The target is a polymerase beta nucleotidyltransferase domain-containing protein from Bacteria, and the binder is a nanobody. The site sets a mixed problem. One part is rich in acidic side chains, which invite positive charge. Another is a greasy patch with an aromatic ring beside it, which invites shape-matched, nonpolar contact. A binder has to serve both without burying a charge that lacks a partner.

Every structure here is modelled, and every effect on binding is a computed judgement, drawn from how a structure prediction model rates the interface; nothing is measured.

Target sequence: MQIIADTLRPYAKKITTIGLFGSRATGTYRENSDIDLVLYGTLDENDVDHLHTLFEESSLPVKVDVMAYHLIDYPPLKAHVTAVMRPLFSKGNDFDPL

Starting binder sequence: QVQLVESGGGLVQAGGSLRLSCAASRRLSYKYYMAWFRQAPGKEREFVAKISLRDDETTYGDSVKGRFTISRDKGKNTVYLQMDSLKPEDTAVYYCAAFHDLFDSGNPDGAQYWGQGTQVTVSS

Computed backbone of the complex, before any changes:
């Protein structure tokens, strides 16, 4: 989690909430499961592309996927994320691990 | 917000080969599959091939196994369909599609993005 927070820190002003979804949010994950992040705020598509690169270059032992919530353009996916999302960090907290 | 653009279609004699390309306008995450479907006039859209962006695992429709090969260029956001030993019954519009793995049901209703299609015509 600290590596995730450090990776996101250059974009902190554009992020209001960092959320978890997928198997880790629903409790169905394994130790080596992917980390699926949804980011709330004002990130644009270029910011998201850069974050994919930063996570690919990170030292994390698992894959990390990132989405910007407001950029999700497929309603079934957006509905799924809305239903299962679990916050990790919010603007009312520092970007410290929860 | 992702556009898929197919190219490489055309007219070819039976027994010939074509290579289709599908370029994505932005990088898709490793959580996606890229797939080819085809539709002949008066028929439903038929699954042709898919490739996982996670591990490059491939799956083929029964009618094209051994003749068609799906591959991709990770650096260029492009997926290819190499079509060999073409038959008149391969004549169709070929569509590129992308599926998030949450919605991979193996049918076209789960596709998040579609290309416009490219015509392949195989003459006898």
């Amino acid at each position: 989690m600290q590596i995730i927070a450090d990776t996101l820190r250059p974009y902190a002003k554009k992020i209001t909430t960092i959320g978890l979804f997928g198997s880790r949010a629903t409790g169905t994950y394994r130790e080596n499961s992917d980390i699926d992040l949804v980011l709330y705020g004002t990130l644009d598509e270029n910011d998201v592309d850069h974050l994919h690169t930063l996570f690919e270059e990170s030292s994390l032992p698992v894959k990390v996927d990132v989405m910007a919530y407001h950029l999700i353009d497929y309603p079934p996916l957006k509905a799924h994320v809305t239903a299962v999302m679990r916050p990790l960090f919010s603007k009312g907290n520092d970007f410290d691990p929860l | 917000q992702v556009q898929l653009v197919e190219s490489g279609g055309g007219l070819v004699q039976a027994g010939g080969s074509l290579r289709l390309s599908c370029a994505a306008s932005r990088r898709l995450s490793y959580k996606y599959y890229m797939a080819w479907f085809r539709q002949a006039p008066g028929k439903e859209r038929e699954f042709v091939a898919k490739i996982s962006l996670r591990d490059d695992e491939t799956t083929y429709g029964d009618s094209v196994k051994g003749r068609f090969t799906i591959s991709r260029d990770k650096g260029k956001n492009t997926v290819y369909l190499q079509m060999d030993s073409l038959k008149p019954e391969d004549t169709a519009v070929y569509y590129c599609a992308a599926f998030h793995d949450l919605f991979d049901s193996g049918n076209p209703d789960g596709a998040q993005y579609w290309g416009q299609g490219t015509q392949v015509t195989v003459s006898s």

Residues are numbered sequentially along each chain shown. On the target, the acids are D34, D36, E45, D49, E56, D65 and D73, with K63 as a basic neighbor; M67, Y74, P76 and L77 form the greasier part. The binder reaches the acids mainly with CDR1 and CDR2, and the greasy part with CDR3. The starting binder is the first reference, and each variant is compared with the reference of its moment.

## H100D

H100 sits in CDR3 of the binder, where its ring rests against target L77. The change puts a short, negatively charged side chain there.

Incorporating H100D is predicted to reduce affinity by a large margin. The reference stays as it is. The model finds no reliable placement for D100, so its new contacts are unknown. A likely reason is that a carboxylate is poorly suited to a leucine surface.

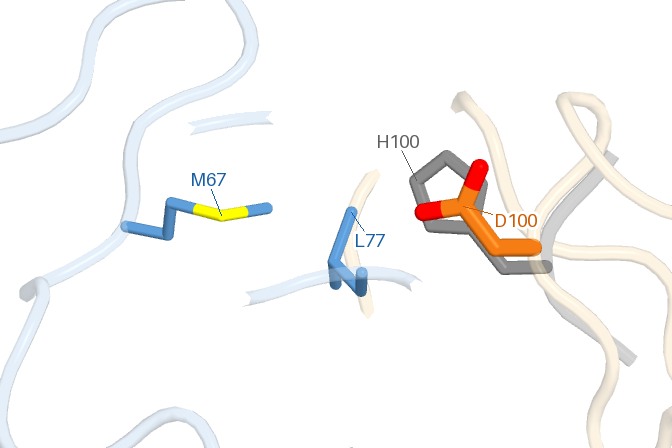
H100D in the binder, old side chain gray and new one orange, with target residues M67 and L77 in blue. Dashes in these pictures mark polar contacts in a single prediction; a bond that most other predictions lack is treated as absent in the text.

## Y30S with Q112E

Y30, in CDR1, lies across target D34, K63, V64 and D65, and its side chain hydrogen-bonds to the backbone of D65. Q112, in CDR3, rests on target Y74. One change removes a ring; the other adds a negative charge.

The pair is likely a severe setback, by this prediction, and the reference is kept. Neither new side chain is placed with confidence. Serine is probably too small to cover what tyrosine covers, but the pair doesn't show how much each change contributes.

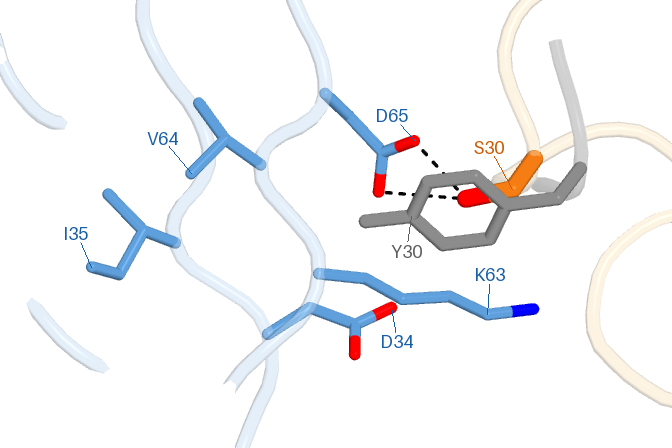
Y30S in the binder, with target residues D34, I35, K63, V64 and D65.

## R54N

R54, in CDR2, forms a salt bridge with target D34. Asparagine is shorter and uncharged, but still polar.

The binder bearing R54N is predicted to perform like the reference, which remains unchanged. In the model, N54 gives up the salt bridge and hydrogen-bonds to target K63 instead. The new polar contact plausibly offsets the lost charge pair.

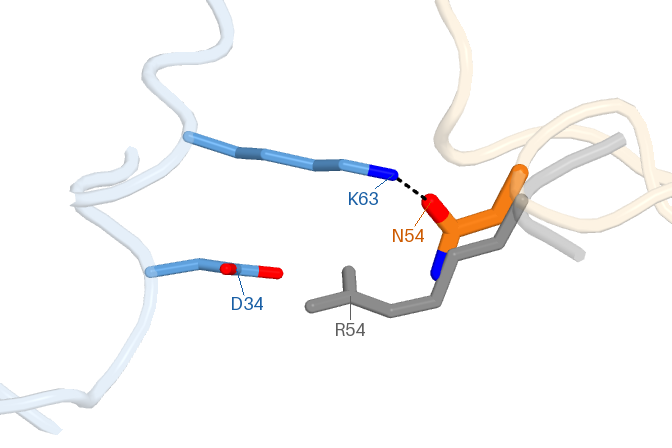
R54N in the binder, with target residues D34 and K63.

## R26E

R26, in CDR1, lies against target E45, forms salt bridges with E45 and D49, and hydrogen-bonds through its side chain to the backbone of E45. The change reverses its charge.

Adding R26E to the binder should make binding much weaker, according to the model, so the reference stands. E26 has no dependable position. The probable reason is repulsion: a negative side chain now faces two target acids.

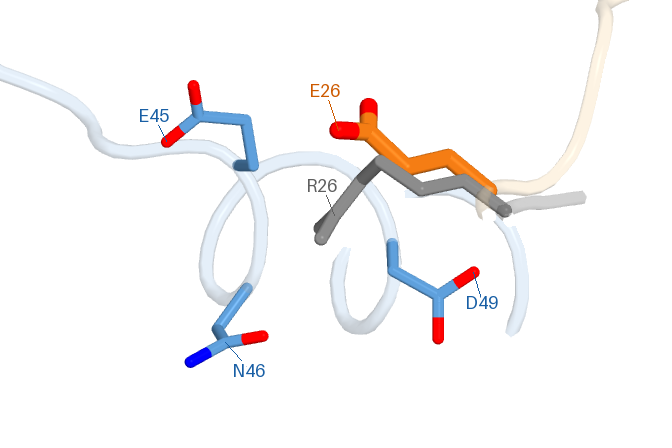
R26E in the binder, with target residues E45, N46 and D49.

## R26N with Y30L and F103V

R26 pairs with target E45 and D49. Y30 covers D34, K63, V64 and D65. F103, in CDR3, nestles against target Y74, P76 and L77. The changes remove one charge and two aromatic rings.

On this prediction, the trio would make binding much weaker, and the reference is retained. None of the three new residues has a trustworthy pose. Lost charge pairing and lost ring contact could both contribute, and this variant cannot separate them.

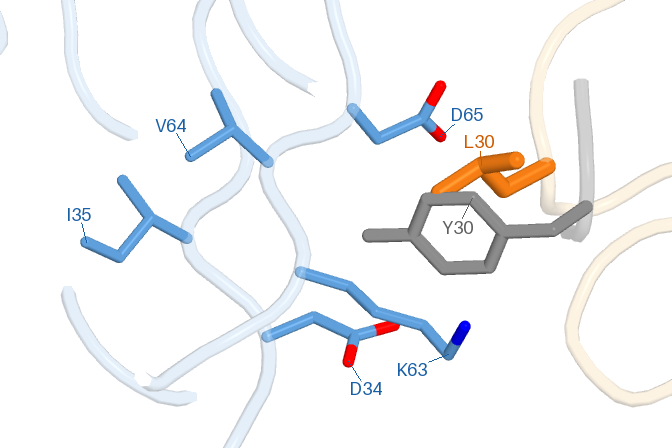
Y30L in the binder, with target residues D34, I35, K63, V64 and D65.

## R26K with Y30F and K31L

R26 again faces E45 and D49, and Y30 the D34–D65 surface. K31, also in CDR1, forms salt bridges with target D34 and D36 and rests on D65. Lysine keeps the charge at 26 and phenylalanine keeps the ring at 30, while leucine removes the charge at 31.

Target affinity is predicted to be far lower than the reference's, so nothing is carried forward. The new contacts can't be read from the model. The lost charge at 31 is a reasonable suspect, given the acids around it, but it isn't isolated here.

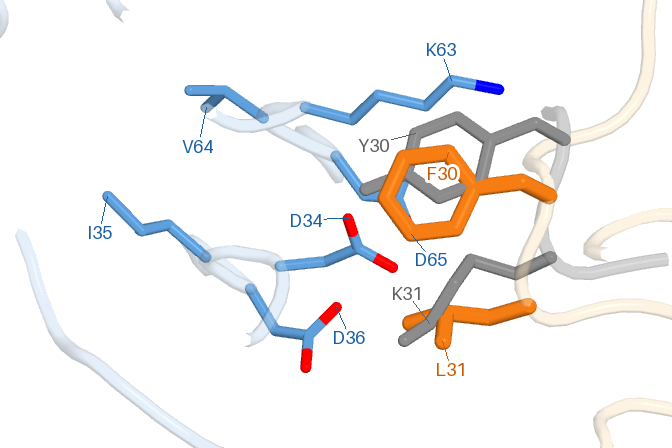
Y30F and K31L in the binder, with target residues D34, I35, D36, K63, V64 and D65.

## Y30K

This change acts on Y30 alone, replacing its ring and hydroxyl with a flexible, positively charged chain. The tyrosine touches D34, K63, V64 and D65.

Incorporating Y30K is predicted to reduce affinity, and the reference stays. K30 isn't placed confidently. Although acids lie nearby, charge probably doesn't replace the broad contact of an aromatic ring.

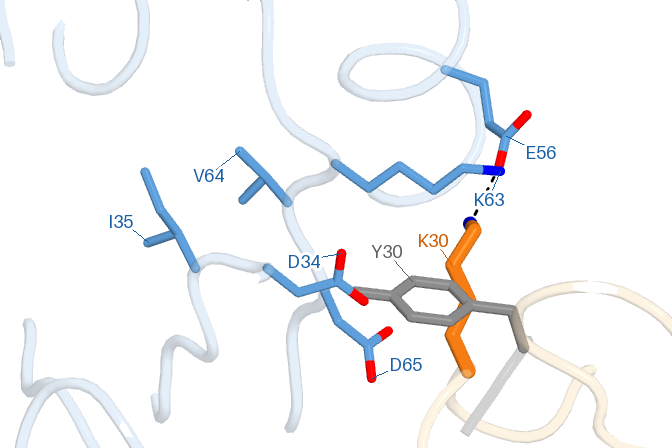
Y30K in the binder, with target residues D34, I35, E56, K63, V64 and D65.

## Q112L

Q112 rests on target Y74 from CDR3. Leucine is similar in size but has no polar group.

Q112L is likely a severe setback, as modelled, and the reference doesn't change. L112 has no clear pose. The loss of the polar amide may matter, yet the one contact seen for Q112 doesn't explain so large a drop.

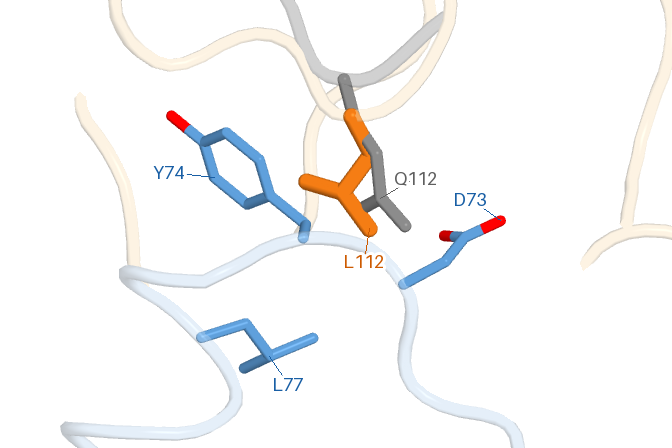
Q112L in the binder, with target residues D73, Y74 and L77.

## K31Q with D109S and Y113K

K31 bridges to target D34 and D36. In CDR3, D109 only grazes target Y74, and Y113 only grazes D73. The changes neutralize K31, neutralize D109 and give position 113 a positive charge.

The binder bearing all three is predicted to underperform the reference by a wide margin, so the reference is kept. No new contact can be assigned. Losing the charge at 31 fits the drop, since glutamine cannot form a salt bridge, but the other two changes may contribute.

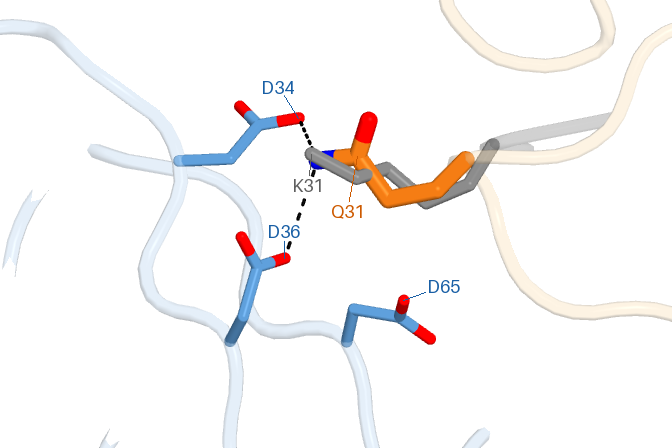
K31Q in the binder, with target residues D34, D36 and D65.

## Y30S

Here the serine change at position 30 is made without a partner. It removes the ring that covers D34, K63, V64 and D65, along with the side chain's hydrogen bond to the D65 backbone.

Adding Y30S to the binder should make binding weaker, the model suggests, and the reference stays put. S30 has no settled position. Its small size is the likely problem. The predicted loss is milder than when Q112E accompanies it.

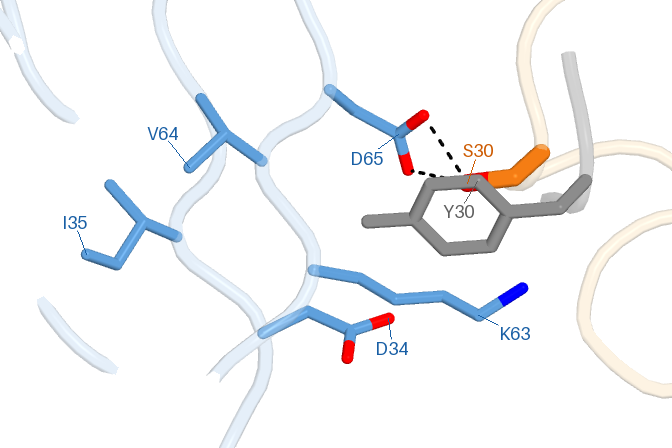
Y30S in the binder, with target residues D34, I35, K63, V64 and D65.

## Y30L with K31R and Q112E

Y30 covers the D34–D65 surface, K31 bridges to D34 and D36, and Q112 rests on Y74. Leucine stays nonpolar without a ring, arginine keeps the positive charge, and glutamate adds a negative one.

On this prediction, the combination would make binding no different, and the reference is unchanged. L30 keeps contact with target K63 and D65, and its backbone hydrogen-bonds to D65. R31 holds its salt bridge to D36 but not the one to D34, and also meets F21. E112 still touches Y74, but with its negative charge close to that of D73. Gains and losses may simply cancel.

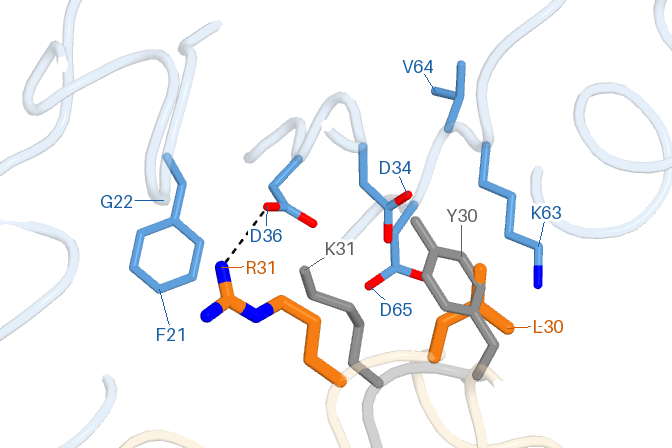
Y30L and K31R in the binder, with target residues F21, G22, D34, D36, K63, V64 and D65.

## R54K with F103I and G110R

R54 bridges to target D34, F103 lies against Y74, P76 and L77, and G110, in CDR3, just brushes Y74. The first change keeps a positive charge, the second trades a ring for a branched aliphatic chain, and the third replaces glycine with a long, charged residue.

Target affinity is predicted to be lower than the reference's, so the reference remains. None of the new residues is reliably placed. The lost ring at 103 could explain the drop, but the variant doesn't isolate it.

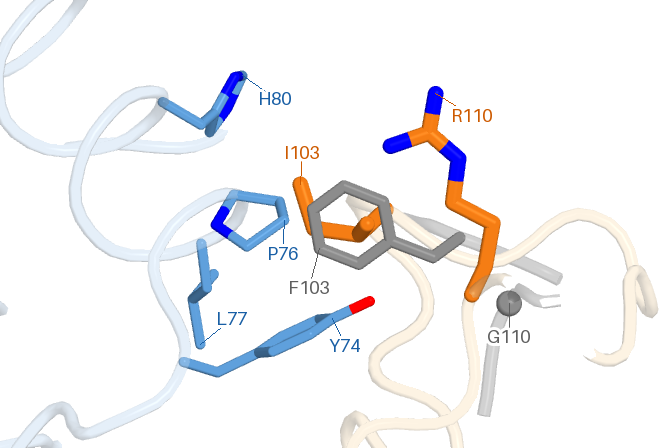
F103I and G110R in the binder, with target residues Y74, P76, L77 and H80.

## G110E

This change acts on G110 alone. Glycine has no side chain and makes only slight contact with target Y74; glutamate adds both bulk and negative charge.

Incorporating G110E is predicted to boost affinity, and the design carrying it becomes the new reference. The backbone of E110 now hydrogen-bonds to Y74. Elsewhere, the backbone of Q1 hydrogen-bonds to target E45, and R54 touches K63. Replacing flexible glycine may steady the loop; the model shows no contact from the carboxylate itself.

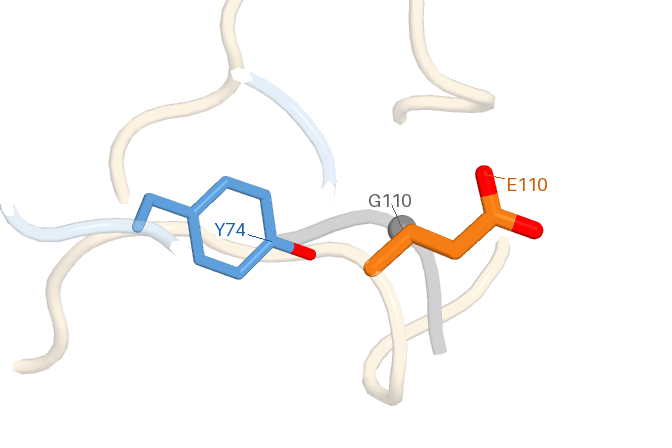
G110E in the binder, with target residue Y74.

## R54S

In the reference, which now carries G110E, R54 bridges to target D34 and lies against K63. Serine is small and uncharged.

R54S is likely a setback, by this prediction, and the reference is kept. S54 makes only marginal contact with K63. In this setting, serine probably loses the charge pair without gaining a contact to replace it.

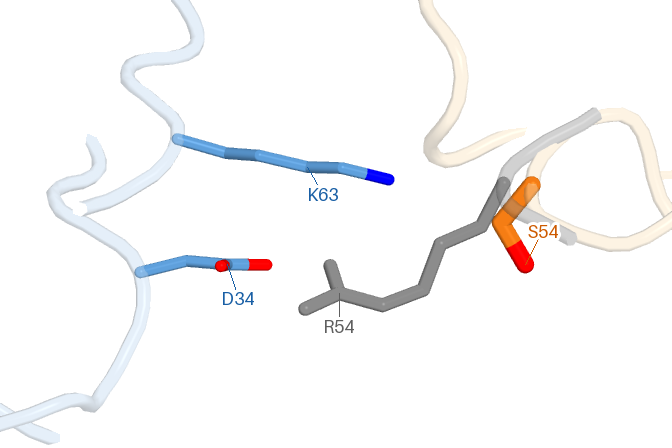
R54S in the binder, with target residues D34 and K63.

## R27Q with S29R

Two CDR1 residues change. The side chain of R27 hydrogen-bonds to target T53 and to the backbone of D49, and forms a salt bridge with E56. S29 hydrogen-bonds to D65. The changes in effect move the positive charge from 27 to 29.

The binder bearing both is predicted to underperform the reference, which stays. Q27 keeps no lasting contact. R29 bridges to E56 and D65, touches and hydrogen-bonds to H52, and hydrogen-bonds to the backbone of V64. These gains don't explain a weaker result; the loss of R27's charge may outweigh them.

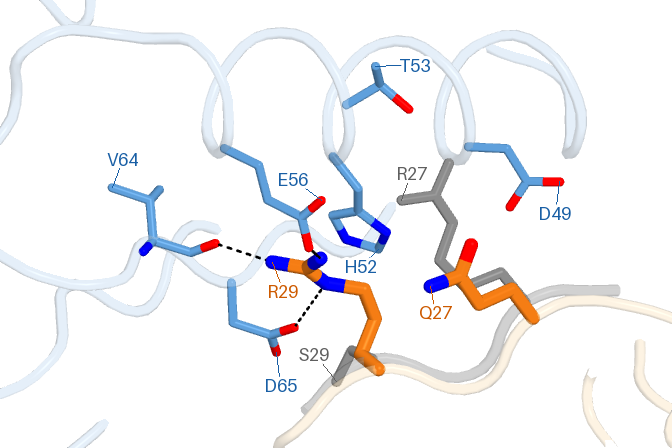
S29R and R27Q in the binder, with target residues D49, H52, T53, E56, V64 and D65.

## Y30F with K31R and S52R

Y30 covers D34, K63, V64 and D65 and hydrogen-bonds to the D65 backbone. K31 bridges to D34 and D36. S52, in CDR2, has no lasting contact with the target. The changes remove a hydroxyl, swap one positive side chain for another, and add a positive charge.

Adding all three to the binder should make binding tighter, the model predicts. They join G110E in the new reference. F30 covers the same four residues without the hydrogen bond, R31 keeps its bridge to D36 and its contact with D65 but loses D34, and R52 touches nothing steadily. The contacts therefore don't explain the gain, though the ring's coverage is preserved.

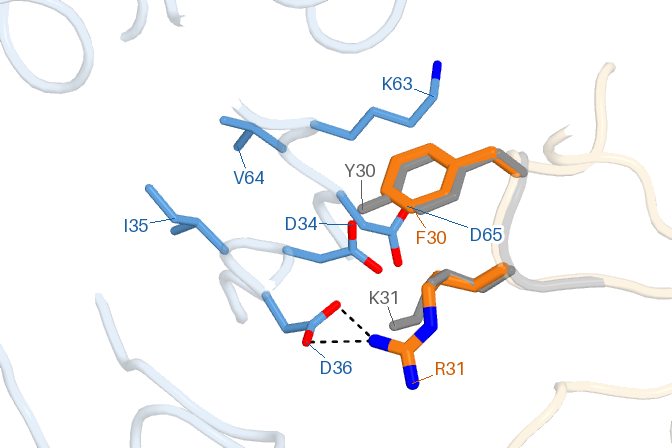
Y30F and K31R in the binder, with target residues D34, I35, D36, K63, V64 and D65.

## F30L with R54I and F103K

F30 covers the D34–D65 surface, R54 bridges to D34 and touches K63, and F103 lies against Y74, P76 and L77. The changes remove two rings and one charge, and place a new charge at 103.

On this prediction, the trio would make binding much weaker, and the reference is retained. The new side chains have no reliable pose. Lysine is a poor chemical match for the greasy surface at 103, but the combination hides each change's share.

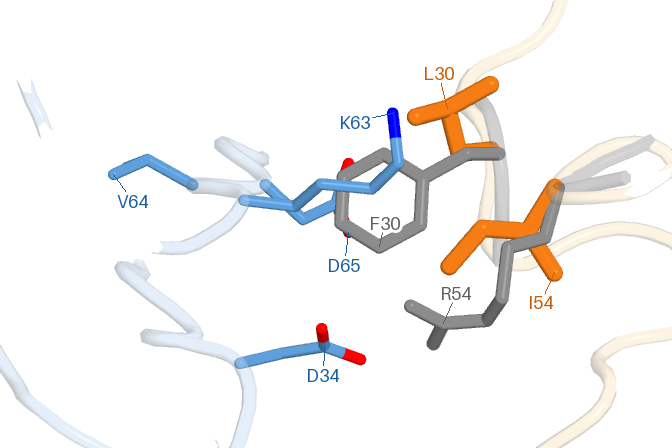
F30L and R54I in the binder, with the variant laid onto the earlier design's pose, near target residues D34, K63, V64 and D65.

## R26I

R26 lies against target E45, bridges to E45 and D49, and hydrogen-bonds to N46. Isoleucine keeps some bulk but no charge or polar group.

Target affinity is predicted to be lower than the reference's, so the reference stands. I26 still touches E45, and R27 picks up contact and a salt bridge with D49, while Q112 loses a hydrogen bond to D73. Isoleucine cannot pair with the acids, and R27 seems to compensate only in part.

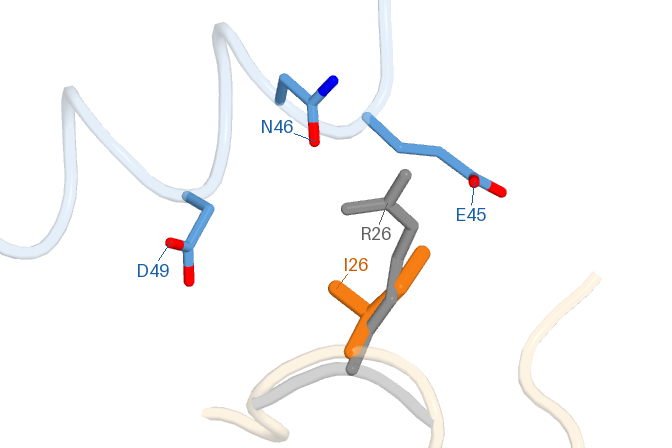
R26I in the binder, with target residues E45, N46 and D49.

## Y33I with R54S

Y33, in CDR1, has no lasting contact with the target. R54 bridges to D34 and touches K63. The serine change at 54 returns, now paired with an aliphatic residue at 33 and set in the current reference.

Incorporating both changes is predicted to boost affinity, and the pair is carried forward. I33 still makes no steady contact. The backbone of S54 hydrogen-bonds to K63, and the binder's framework residue K74 gains a salt bridge with E56. These new contacts may repay the loss of R54's charge pair, but whether Y33I or the altered background makes serine acceptable is unresolved.

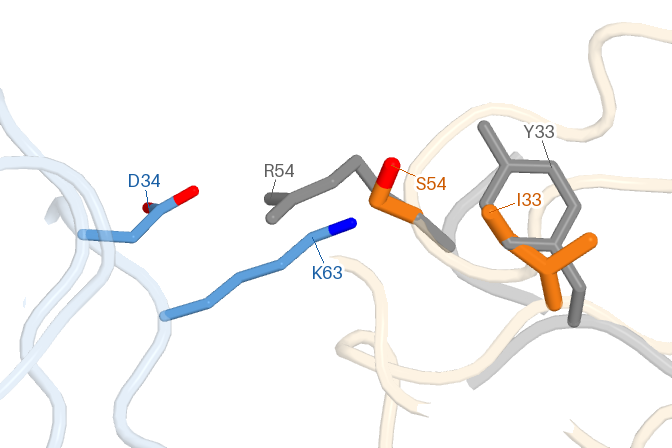
R54S and Y33I in the binder, with target residues D34 and K63.

## The final design

The last reference is the overall best. It carries Y30F, K31R, Y33I, S52R, R54S and G110E, and is predicted to bind far better than the starting binder. Confidence in its modelled interface is only moderate.

Final binder sequence: QVQLVESGGGLVQAGGSLRLSCAASRRLSFRYIMAWFRQAPGKEREFVAKIRLSDDETTYGDSVKGRFTISRDKGKNTVYLQMDSLKPEDTAVYYCAAFHDLFDSGNPDEAQYWGQGTQVTVSS

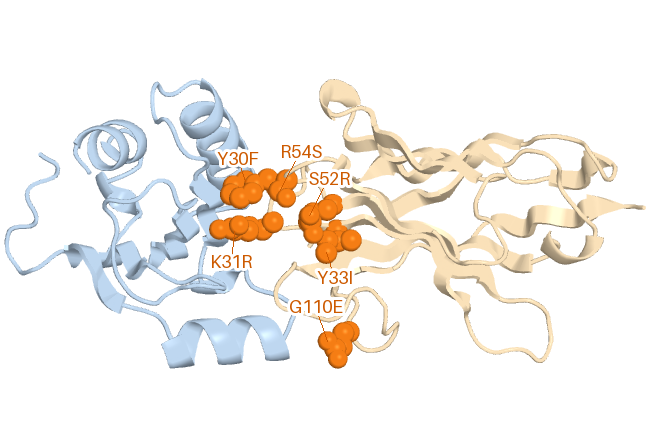
The whole final complex, target pale blue and binder pale orange, with the side chains that differ from the start as orange spheres.

## What this target wants from a binder

The predictions favor positive charge facing the acids. Position 26 is the clearest case: arginine pairs with E45 and D49, and both glutamate and isoleucine weaken predicted binding when tried alone. At 31, lysine and arginine both appear in good designs, while glutamine and leucine appear only in losing combinations. R27 also looks worth keeping, though it was changed only together with S29.

Position 30 favors an aromatic ring over D34, K63, V64 and D65. Tyrosine and phenylalanine both serve; serine and lysine alone do not. Leucine held even in one combination and sat in two that lost.

Against the greasy part, H100 should not become aspartate. F103 is best left aromatic, with some doubt, because valine, isoleucine and lysine were tried there only alongside other changes. Q112 should not become leucine, and glutamate there gave mixed results in combinations.

Position 54 depends on its surroundings: asparagine is neutral, and serine loses in one background but belongs to a winning pair in another. At 110, glutamate is favored over glycine, with a contact that comes from the backbone. The changes at 33 and 52 touch nothing directly, so their value remains open.

What to avoid, on these predictions, is negative charge facing E45 and D49, a small or flexible side chain at 30, and charge set against L77.